The target is a terpenoid synthase from leotiomyceta, possibly a single domain of it.

Target sequence: MTTVCKPDLSPLEIRASIGDFLERCGLFLQVCPKHTEFAAECIAESDARGYLIPQNGVFKNFIPAGVAMARNAYAHQPHEVQMFISLYTAFLVYLDDMFENDMDAVRQFNHKFISRKPQKLELLDHFAELLHEMPALFGSVVANIMTTSTLNLVTALSIEHEVGGVILEPSAHRFPTFSRVMSGASETYALFMFPSDEPLRHILQALPDCMTFINNGK

Starting binder, the first running best: FFFFFDLSDEEAVDFIEDFKELLPKIRGYLSIKSLKAILKAFKGMVSNEIVKEAFDEGLEILDEEEKEQ

Computed backbone of the complex, before any changes:
Amino acid sequence: MTTVCKPDLSPLEIRASIGDFLERCGLFLQVCPKHTEFAAECIAESDARGYLIPQNGVFKNFIPAGVAMARNAYAHQPHEVQMFISLYTAFLVYLDDMFENDMDAVRQFNHKFISRKPQKLELLDHFAELLHEMPALFGSVVANIMTTSTLNLVTALSIEHEVGGVILEPSAHRFPTFSRVMSGASETYALFMFPSDEPLRHILQALPDCMTFINNGK
Amino acid sequence: FFFFFDLSDEEAVDFIEDFKELLPKIRGYLSIKSLKAILKAFKGMVSNEIVKEAFDEGLEILDEEEKEQ
């Protein structure tokens, strides 16, 4: 049981949940053998996609987080969707790790993604390629929502960096909620939940209520 | 992403109560299969045992409703 310092209303305290995710996923993979076969598959797929070449070797450290998310929350989804969730989550954890290591690469991602320019880092080119797989898995409308959600998360990392270490203005009482909503990727993880046979119109109408529940931090 | 962490037992009760407010809003038009998928996903995102037990009870109820259909 981890006792994390309870935040007042700081956006940094919302972001602290990512660090807790990394620690728990690492422990889960190390002590939970029932994910061993899927973890091996994720490592093999990452290798086949070029994520594990020597200059990208750090990526392997994030695969356990992706495995845990896919298997713990999405085991009911088809294998190809679980693989996507695993790799996607590993990249989100990688992006959070970059917060302290290369924020310049994160700051440039969205512009280069939109303009189809090479990313500063090869792993981020792979991340861009992974995002382009969404339409085949989820259809164009859902993929658009997931892409927008992902780009907002990348932007939120830059915003967090700009305000990090600064005492927030007391009268800016709406900023913490704004930052939390933008940084959640919650549309994507909510949309991962639905089976493929639920009609799109129902998924879209349920999404706002699911998002309100997720975003209220509860 | 932001939901995957250890909840205290007090936070777990709040999480369950908030989820109970969500269900009536979506139950009227989502399939039982989708409702089960939502419970499974949220159960898997939280490590607290009170949440896991409550959601397992919810899944059992939905399993019984699905059989009756």

Every structure here, and every change in binding, was computed; nothing was measured.

The first mutant carried p.Ser34Val, near the start of the binder's second helix, and it ranked far lower than the starting design, which stayed the running best. Ser34 had lain against the target's Pro195 and Glu198 and hydrogen-bonded to Glu198. Val34 still touched both and added Phe194, but it could not make that hydrogen bond. The binder also shifted, and the neighbouring Ser31 lost its own backbone hydrogen bond to Glu198. The likely reason is that valine offers no polar group to an acidic residue that serine had satisfied.

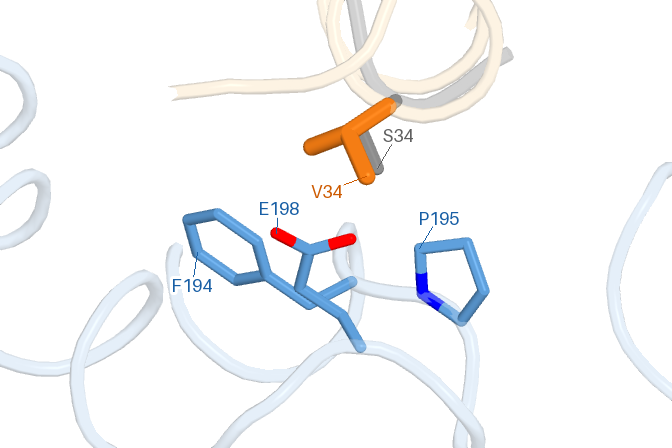
Close-up of p.Ser34Val with the target's Phe194, Pro195 and Glu198; the old side chain is gray, the new one orange and the target's residues blue. These views use one predicted model apiece and draw its polar contacts as dashes; the text counts only contacts that most of the models share.

Next came p.Ala37Gly, one helical turn further along the same helix. This mutant ranked higher and became the running best. Ala37 had rested on the target's His76; Gly37, with no side chain, made only slight contact with His76 and Met193. Ser34 also lost its contact with Pro195. Contacts were lost and none was clearly gained, so the interface does not explain the gain.

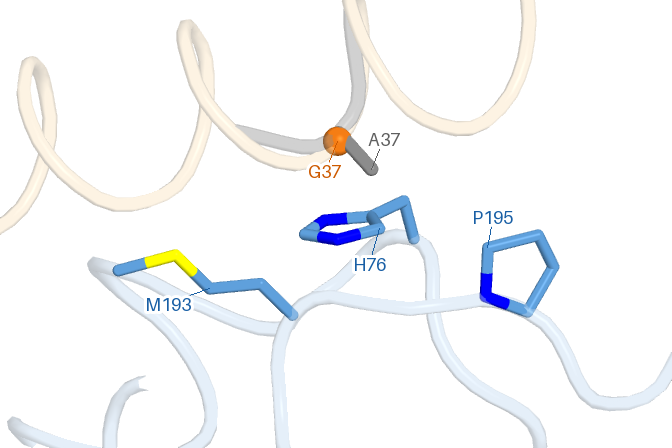
Close-up of p.Ala37Gly with the target's His76, Met193 and Pro195.

With Gly37 in place, p.Lys33Arg was tried at the start of helix 2, and the mutant ranked lower, so it was not kept. Lys33 had been lying against the target's Pro195. Arg33 kept that contact and formed a salt bridge with Asp197, which looks like an improvement on paper. Both side chains are positively charged, and the contacts give no reason for the drop. A newly drawn salt bridge does not guarantee a better predicted binder.

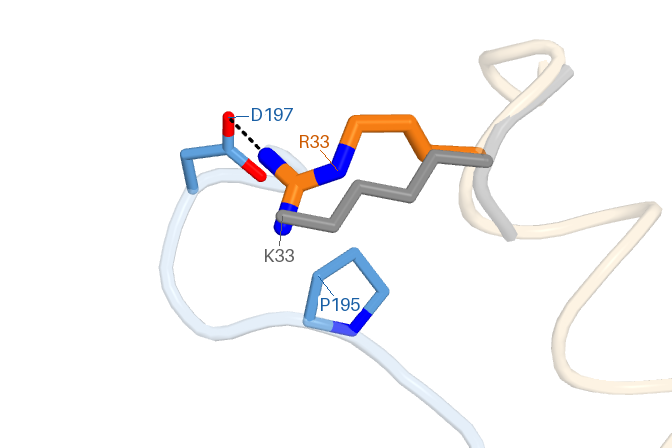
Close-up of p.Lys33Arg with the target's Pro195 and Asp197.

A double mutant followed, p.Phe5Ile in the N-terminal loop with p.Lys33His in helix 2, and its rank was essentially unchanged. The running best stayed as it was. Phe5 had only grazed the target's Gly217, and Ile5 only grazed Ser17. His33 kept the contact with Pro195. Since neither substitution changed much at the interface, a flat result is unsurprising, though two small opposing effects could also hide inside it.

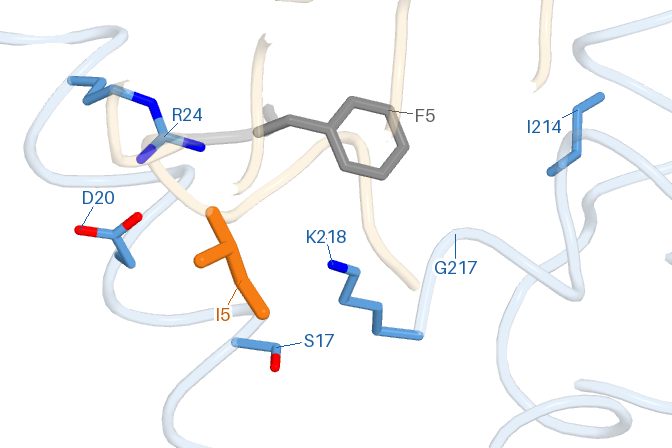
Close-up of p.Phe5Ile with the target's Ser17, Asp20, Arg24, Ile214, Gly217 and Lys218.

The next mutant paired p.Phe1Ser, at the very start of the binder, with p.Ala41Thr in helix 2. It ranked higher, and both substitutions were carried into the running best. Phe1 had sat against the target's Ile18, Leu92 and Leu153; Ser1 gave up that greasy contact and lightly touched Arg180, Gly184, Ser186, Ile214 and Asn215. At position 41, alanine had touched Ala73 and Met193. Threonine kept both, reached Tyr74, and used its side chain to hydrogen-bond to the backbone of Ala73. That new bond may have helped, but the two substitutions were never separated, so neither can be given the credit.

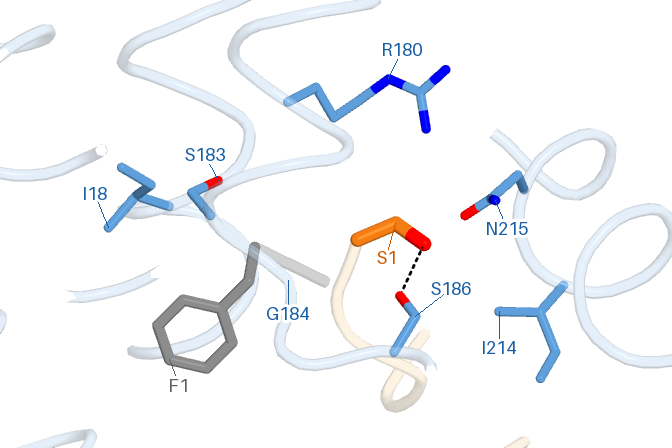
Close-up of p.Phe1Ser with the target's Ile18, Arg180, Ser183, Gly184, Ser186, Ile214 and Asn215.

Then p.Leu30Lys was tested in the loop between the two helices, and it ranked far lower; the running best was kept. Leu30 had touched the target's Phe194, Glu198, His202 and Ala206. With Lys30, the prediction no longer settled on a reliable placement for the binder, so no new contacts can be read. A plausible reason is that a charged side chain is a poor substitute for a greasy one beside Phe194 and Ala206, even with the acidic Glu198 close by.

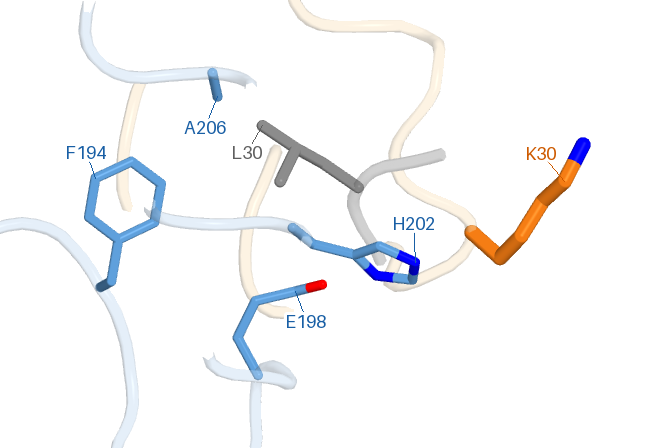
Close-up of p.Leu30Lys, with the mutant laid onto the earlier design's pose, and the target's Phe194, Glu198, His202 and Ala206.

Two substitutions in helix 1, p.Phe15Met and p.Leu22Gly, were made together, and this mutant also ranked far lower, so it was dropped. Phe15 had lain against the target's Phe213, and Leu22 against Asp209 and Phe213. Met15 and Gly22 each kept only a trace of contact with Phe213. The binder shifted as well: Phe3 lost Ile214, and Lys33 lost its salt bridge with Asp197. The loss of greasy bulk facing Phe213 probably contributed, but the pair does not show which position mattered more.

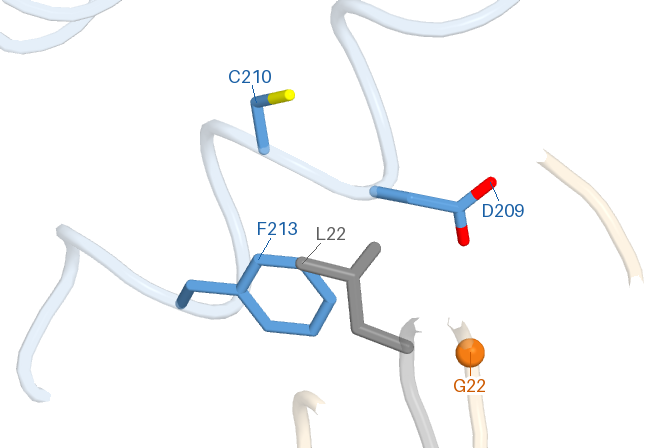
Close-up of p.Leu22Gly with the target's Asp209, Cys210 and Phe213.

The mutant p.Phe42Tyr, in helix 2, ranked lower and was not adopted. Phe42 had touched the target's Met193, Phe213 and Ile214, and Tyr42 touched the same three. Elsewhere, the binder's Lys25 even gained a salt bridge with Asp209. What the substitution itself added was one hydroxyl group, and the likely cost is placing that polar group among mostly greasy neighbours.

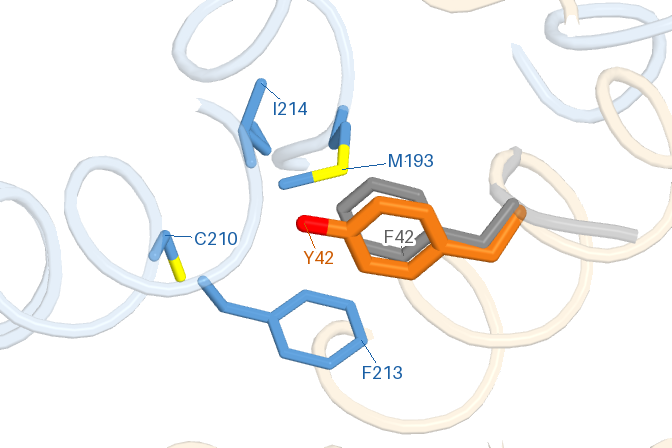
Close-up of p.Phe42Tyr with the target's Met193, Cys210, Phe213 and Ile214.

Adding a hydroxyl in the N-terminal loop, as p.Phe5Tyr, gave a mutant that ranked about level with the running best, which was left unchanged. Phe5 had rested against the target's Arg24 and Lys218; Tyr5 kept only a light touch on Arg24. Contact was lost without a visible penalty, which suggests that this position adds little to the predicted binding.

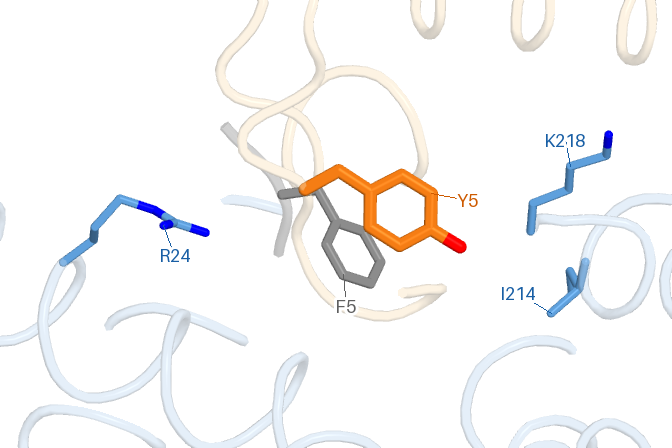
Close-up of p.Phe5Tyr with the target's Arg24, Ile214 and Lys218.

The double mutant p.Phe3Gln and p.Phe42Asn, one substitution in the N-terminal loop and one in helix 2, ranked lower, and the running best stood. Phe3 had touched the target's Ser186, Tyr189 and Ile214; Gln3 held no lasting contact with the target. Asn42 kept only faint contact with Met193 and Phe213 and lost Ile214. Both changes swapped an aromatic ring for a smaller polar group, which probably weakened the greasy contact, but their separate shares are unknown.

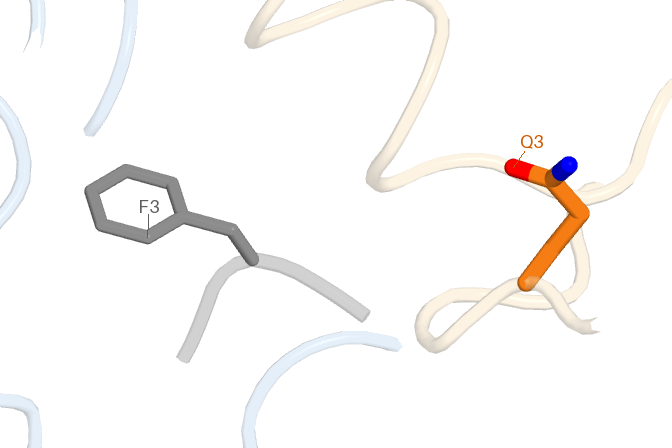
Close-up of p.Phe3Gln, with the old binder laid onto the new pose; no target residue is close enough to be drawn.

Back in the loop between the helices, p.Tyr29Phe and p.Leu30Gln were combined. The mutant ranked far lower and was set aside. Phe29 kept the contacts with the target's His202, Gln205 and Ala206, and its backbone still hydrogen-bonded to His202. What it lost was the tyrosine side chain's hydrogen bonding to the backbone of Gln205 and Ala206. Gln30 hydrogen-bonded to the backbone of His202 but gave up Phe194, Glu198 and Ala206. Swapping greasy contact for a polar one at position 30 is a likely part of the problem; how much the lost tyrosine hydroxyl added cannot be told.

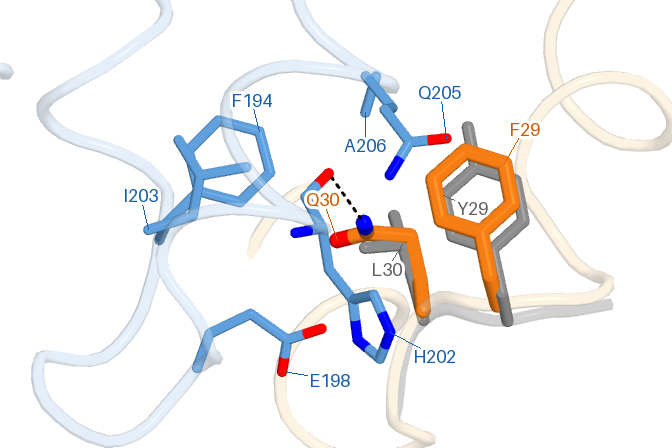
Close-up of p.Tyr29Phe and p.Leu30Gln with the target's Phe194, Glu198, His202, Ile203, Gln205 and Ala206.

Another pair, p.Leu30Asn in that loop and p.Thr41Gln in helix 2, likewise ranked far lower, leaving the running best in place. The prediction gave no trustworthy position for this binder, so its contacts cannot be compared. At stake were Leu30's contacts with the target's Phe194, Glu198, His202 and Ala206, and Thr41's hydrogen bond to the backbone of Ala73. Asparagine is smaller and more polar than leucine, which may be part of the reason, but the effect of Gln41 remains unresolved.

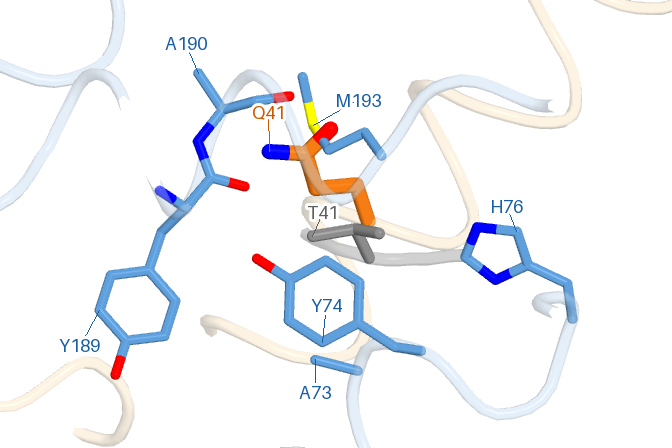
Close-up of p.Thr41Gln, with the mutant laid onto the earlier design's pose, and the target's Ala73, Tyr74, His76, Tyr189, Ala190 and Met193.

With p.Phe19Met in helix 1 and p.Lys40Arg in helix 2, the next mutant ranked lower and was not carried forward. Met19 still touched the target's Phe213, and Arg40 still touched His76. The binder nevertheless shifted: Phe3 lost Ile214, Lys25 lost Asp209, and Lys33 lost its salt bridge with Asp197. Those distant losses fit the lower rank better than anything at the two changed positions, and they cannot be assigned to either one.

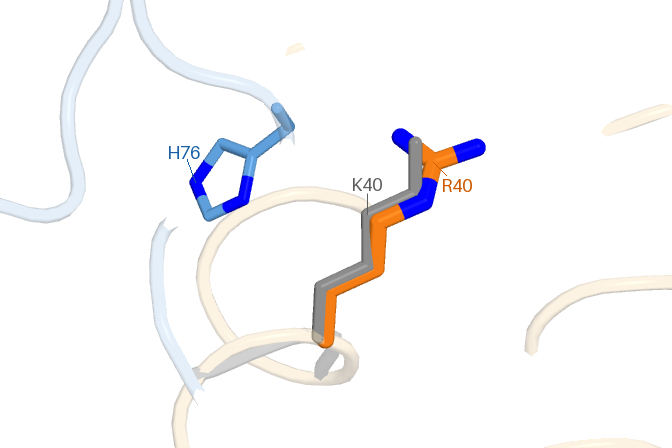
Close-up of p.Lys40Arg, with the old binder laid onto the new pose, and the target's His76.

Tyrosine returned at position 42 when p.Phe2Leu was paired with p.Phe42Tyr, and this mutant ranked lower, so the running best did not change. Phe2 had touched the target's Ile18, Phe21 and Gly184; Leu2 made only slight contact with Leu92 and Gly184. Tyr42 kept its three neighbours, and this time its side chain hydrogen-bonded to the backbone of Cys210. That bond did not rescue the mutant. Since p.Phe42Tyr had already ranked lower alone, it may account for some of the drop, with the smaller Leu2 as a possible further cost.

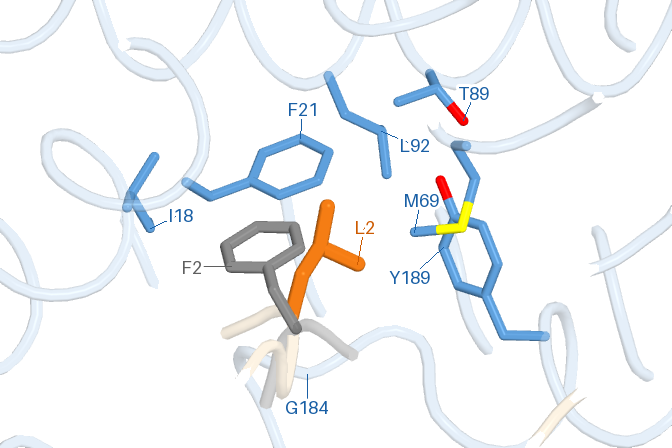
Close-up of p.Phe2Leu with the target's Ile18, Phe21, Met69, Thr89, Leu92, Gly184 and Tyr189.

At position 44 in helix 2, p.Gly44His ranked lower, and the glycine was retained. Gly44 had only brushed the target's Asn72 and Ala73, whereas His44 made fuller contact with both. The binder shifted, however, and Phe3 lost Ile214. The bulk of the imidazole ring probably disturbed a close approach that glycine allowed, so local contact was gained at the expense of the wider fit.

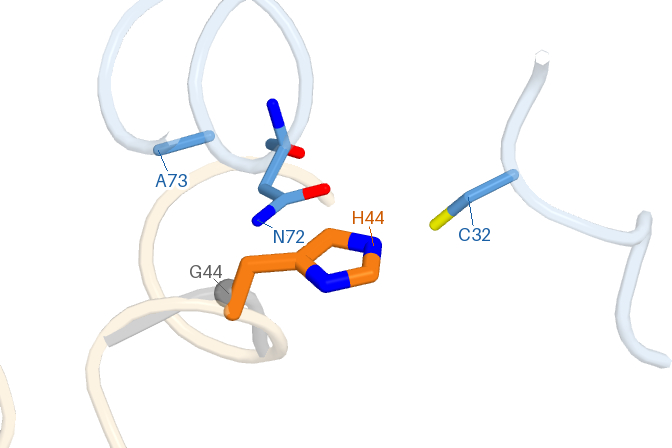
Close-up of p.Gly44His, with the old binder laid onto the new pose, and the target's Cys32, Asn72 and Ala73.

Reversing a charge in helix 1, p.Glu11Arg ranked about the same as the running best and was not adopted. Glu11 had formed a salt bridge with the target's Lys218. Arg11, which carries the same charge as that lysine, instead used its side chain to hydrogen-bond to the backbone of Gly217. Phe3 also lost Ile214. The new hydrogen bond may have offset the lost salt bridge.

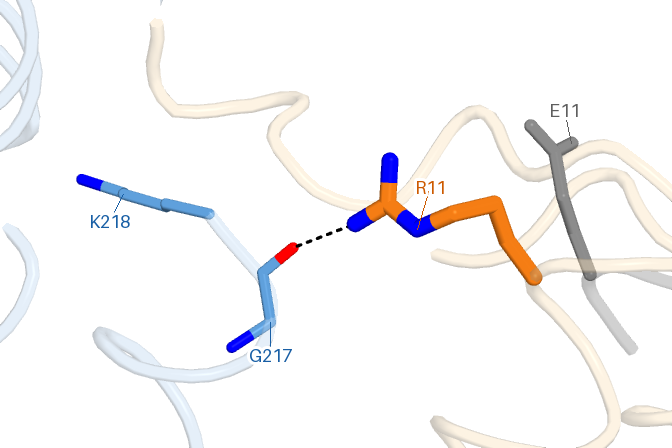
Close-up of p.Glu11Arg with the target's Gly217 and Lys218.

Finally, p.Ile38Val in helix 2 ranked about level, and the running best was left as it stood. Ile38 had touched the target's Met193 and Phe194; the shorter Val38 kept only Met193. Elsewhere, Leu22 gained contact with Cys210 and Ser34 with Glu198. Valine is still greasy, which may be why the trimmed side chain was tolerated.

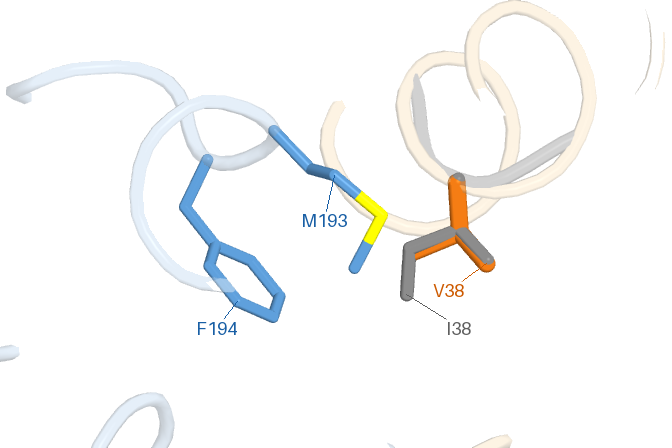
Close-up of p.Ile38Val with the target's Met193 and Phe194.

The overall best was therefore the mutant carrying p.Phe1Ser, p.Ala37Gly and p.Ala41Thr, which ranked far higher than the starting design in the predictions.

Final binder sequence: SFFFFDLSDEEAVDFIEDFKELLPKIRGYLSIKSLKGILKTFKGMVSNEIVKEAFDEGLEILDEEEKEQ

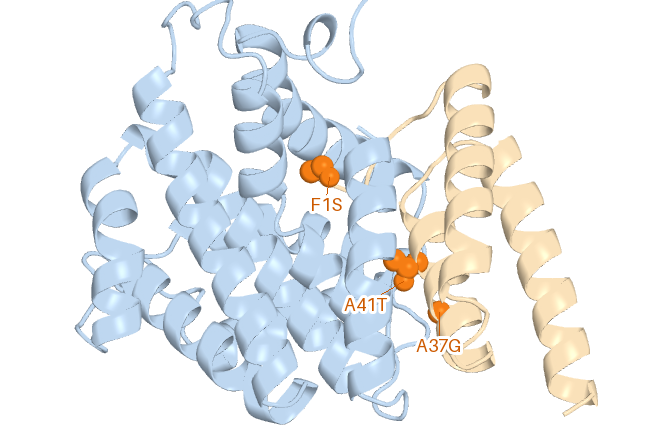
The whole final complex, with the target pale blue, the binder pale orange, and the side chains that differ from the start shown as orange spheres.

For this target, the predictions favor a greasy side chain at binder position 30, facing Phe194, His202 and Ala206. Lysine alone ranked far lower there, and glutamine and asparagine did so in company with other substitutions. Position 42 favors phenylalanine beside Met193, Phe213 and Ile214: tyrosine ranked lower alone and again in a pair, and asparagine in a pair. Position 34 favors serine over valine, in keeping with its hydrogen bond to Glu198.

Position 37 favors glycine over alanine, although the contacts do not say why, and position 44 favors glycine over histidine. Threonine at 41, bonded to the backbone of Ala73, and serine at 1 arrived together, so they are best treated as a successful pair. The greasy residues at 2, 3, 15, 19 and 22, and Tyr29, are sensible to keep, but each was changed only alongside another residue, so their individual importance is unproven.

Other places appear more forgiving. Position 5 accepted tyrosine, and isoleucine in a pair; position 11 accepted a reversed charge; and position 38 accepted valine. At position 33, arginine ranked lower despite its salt bridge with Asp197, while histidine, paired with Ile5, made little difference, so that salt bridge is not a dependable guide. What the predictions most clearly advise against is polar or charged groups at position 30, an added hydroxyl at 42, loss of the serine at 34, and bulk at 44. They also caution against judging a substitution by its local contacts alone, because several mutants kept or gained contact at the changed residue and still ranked lower.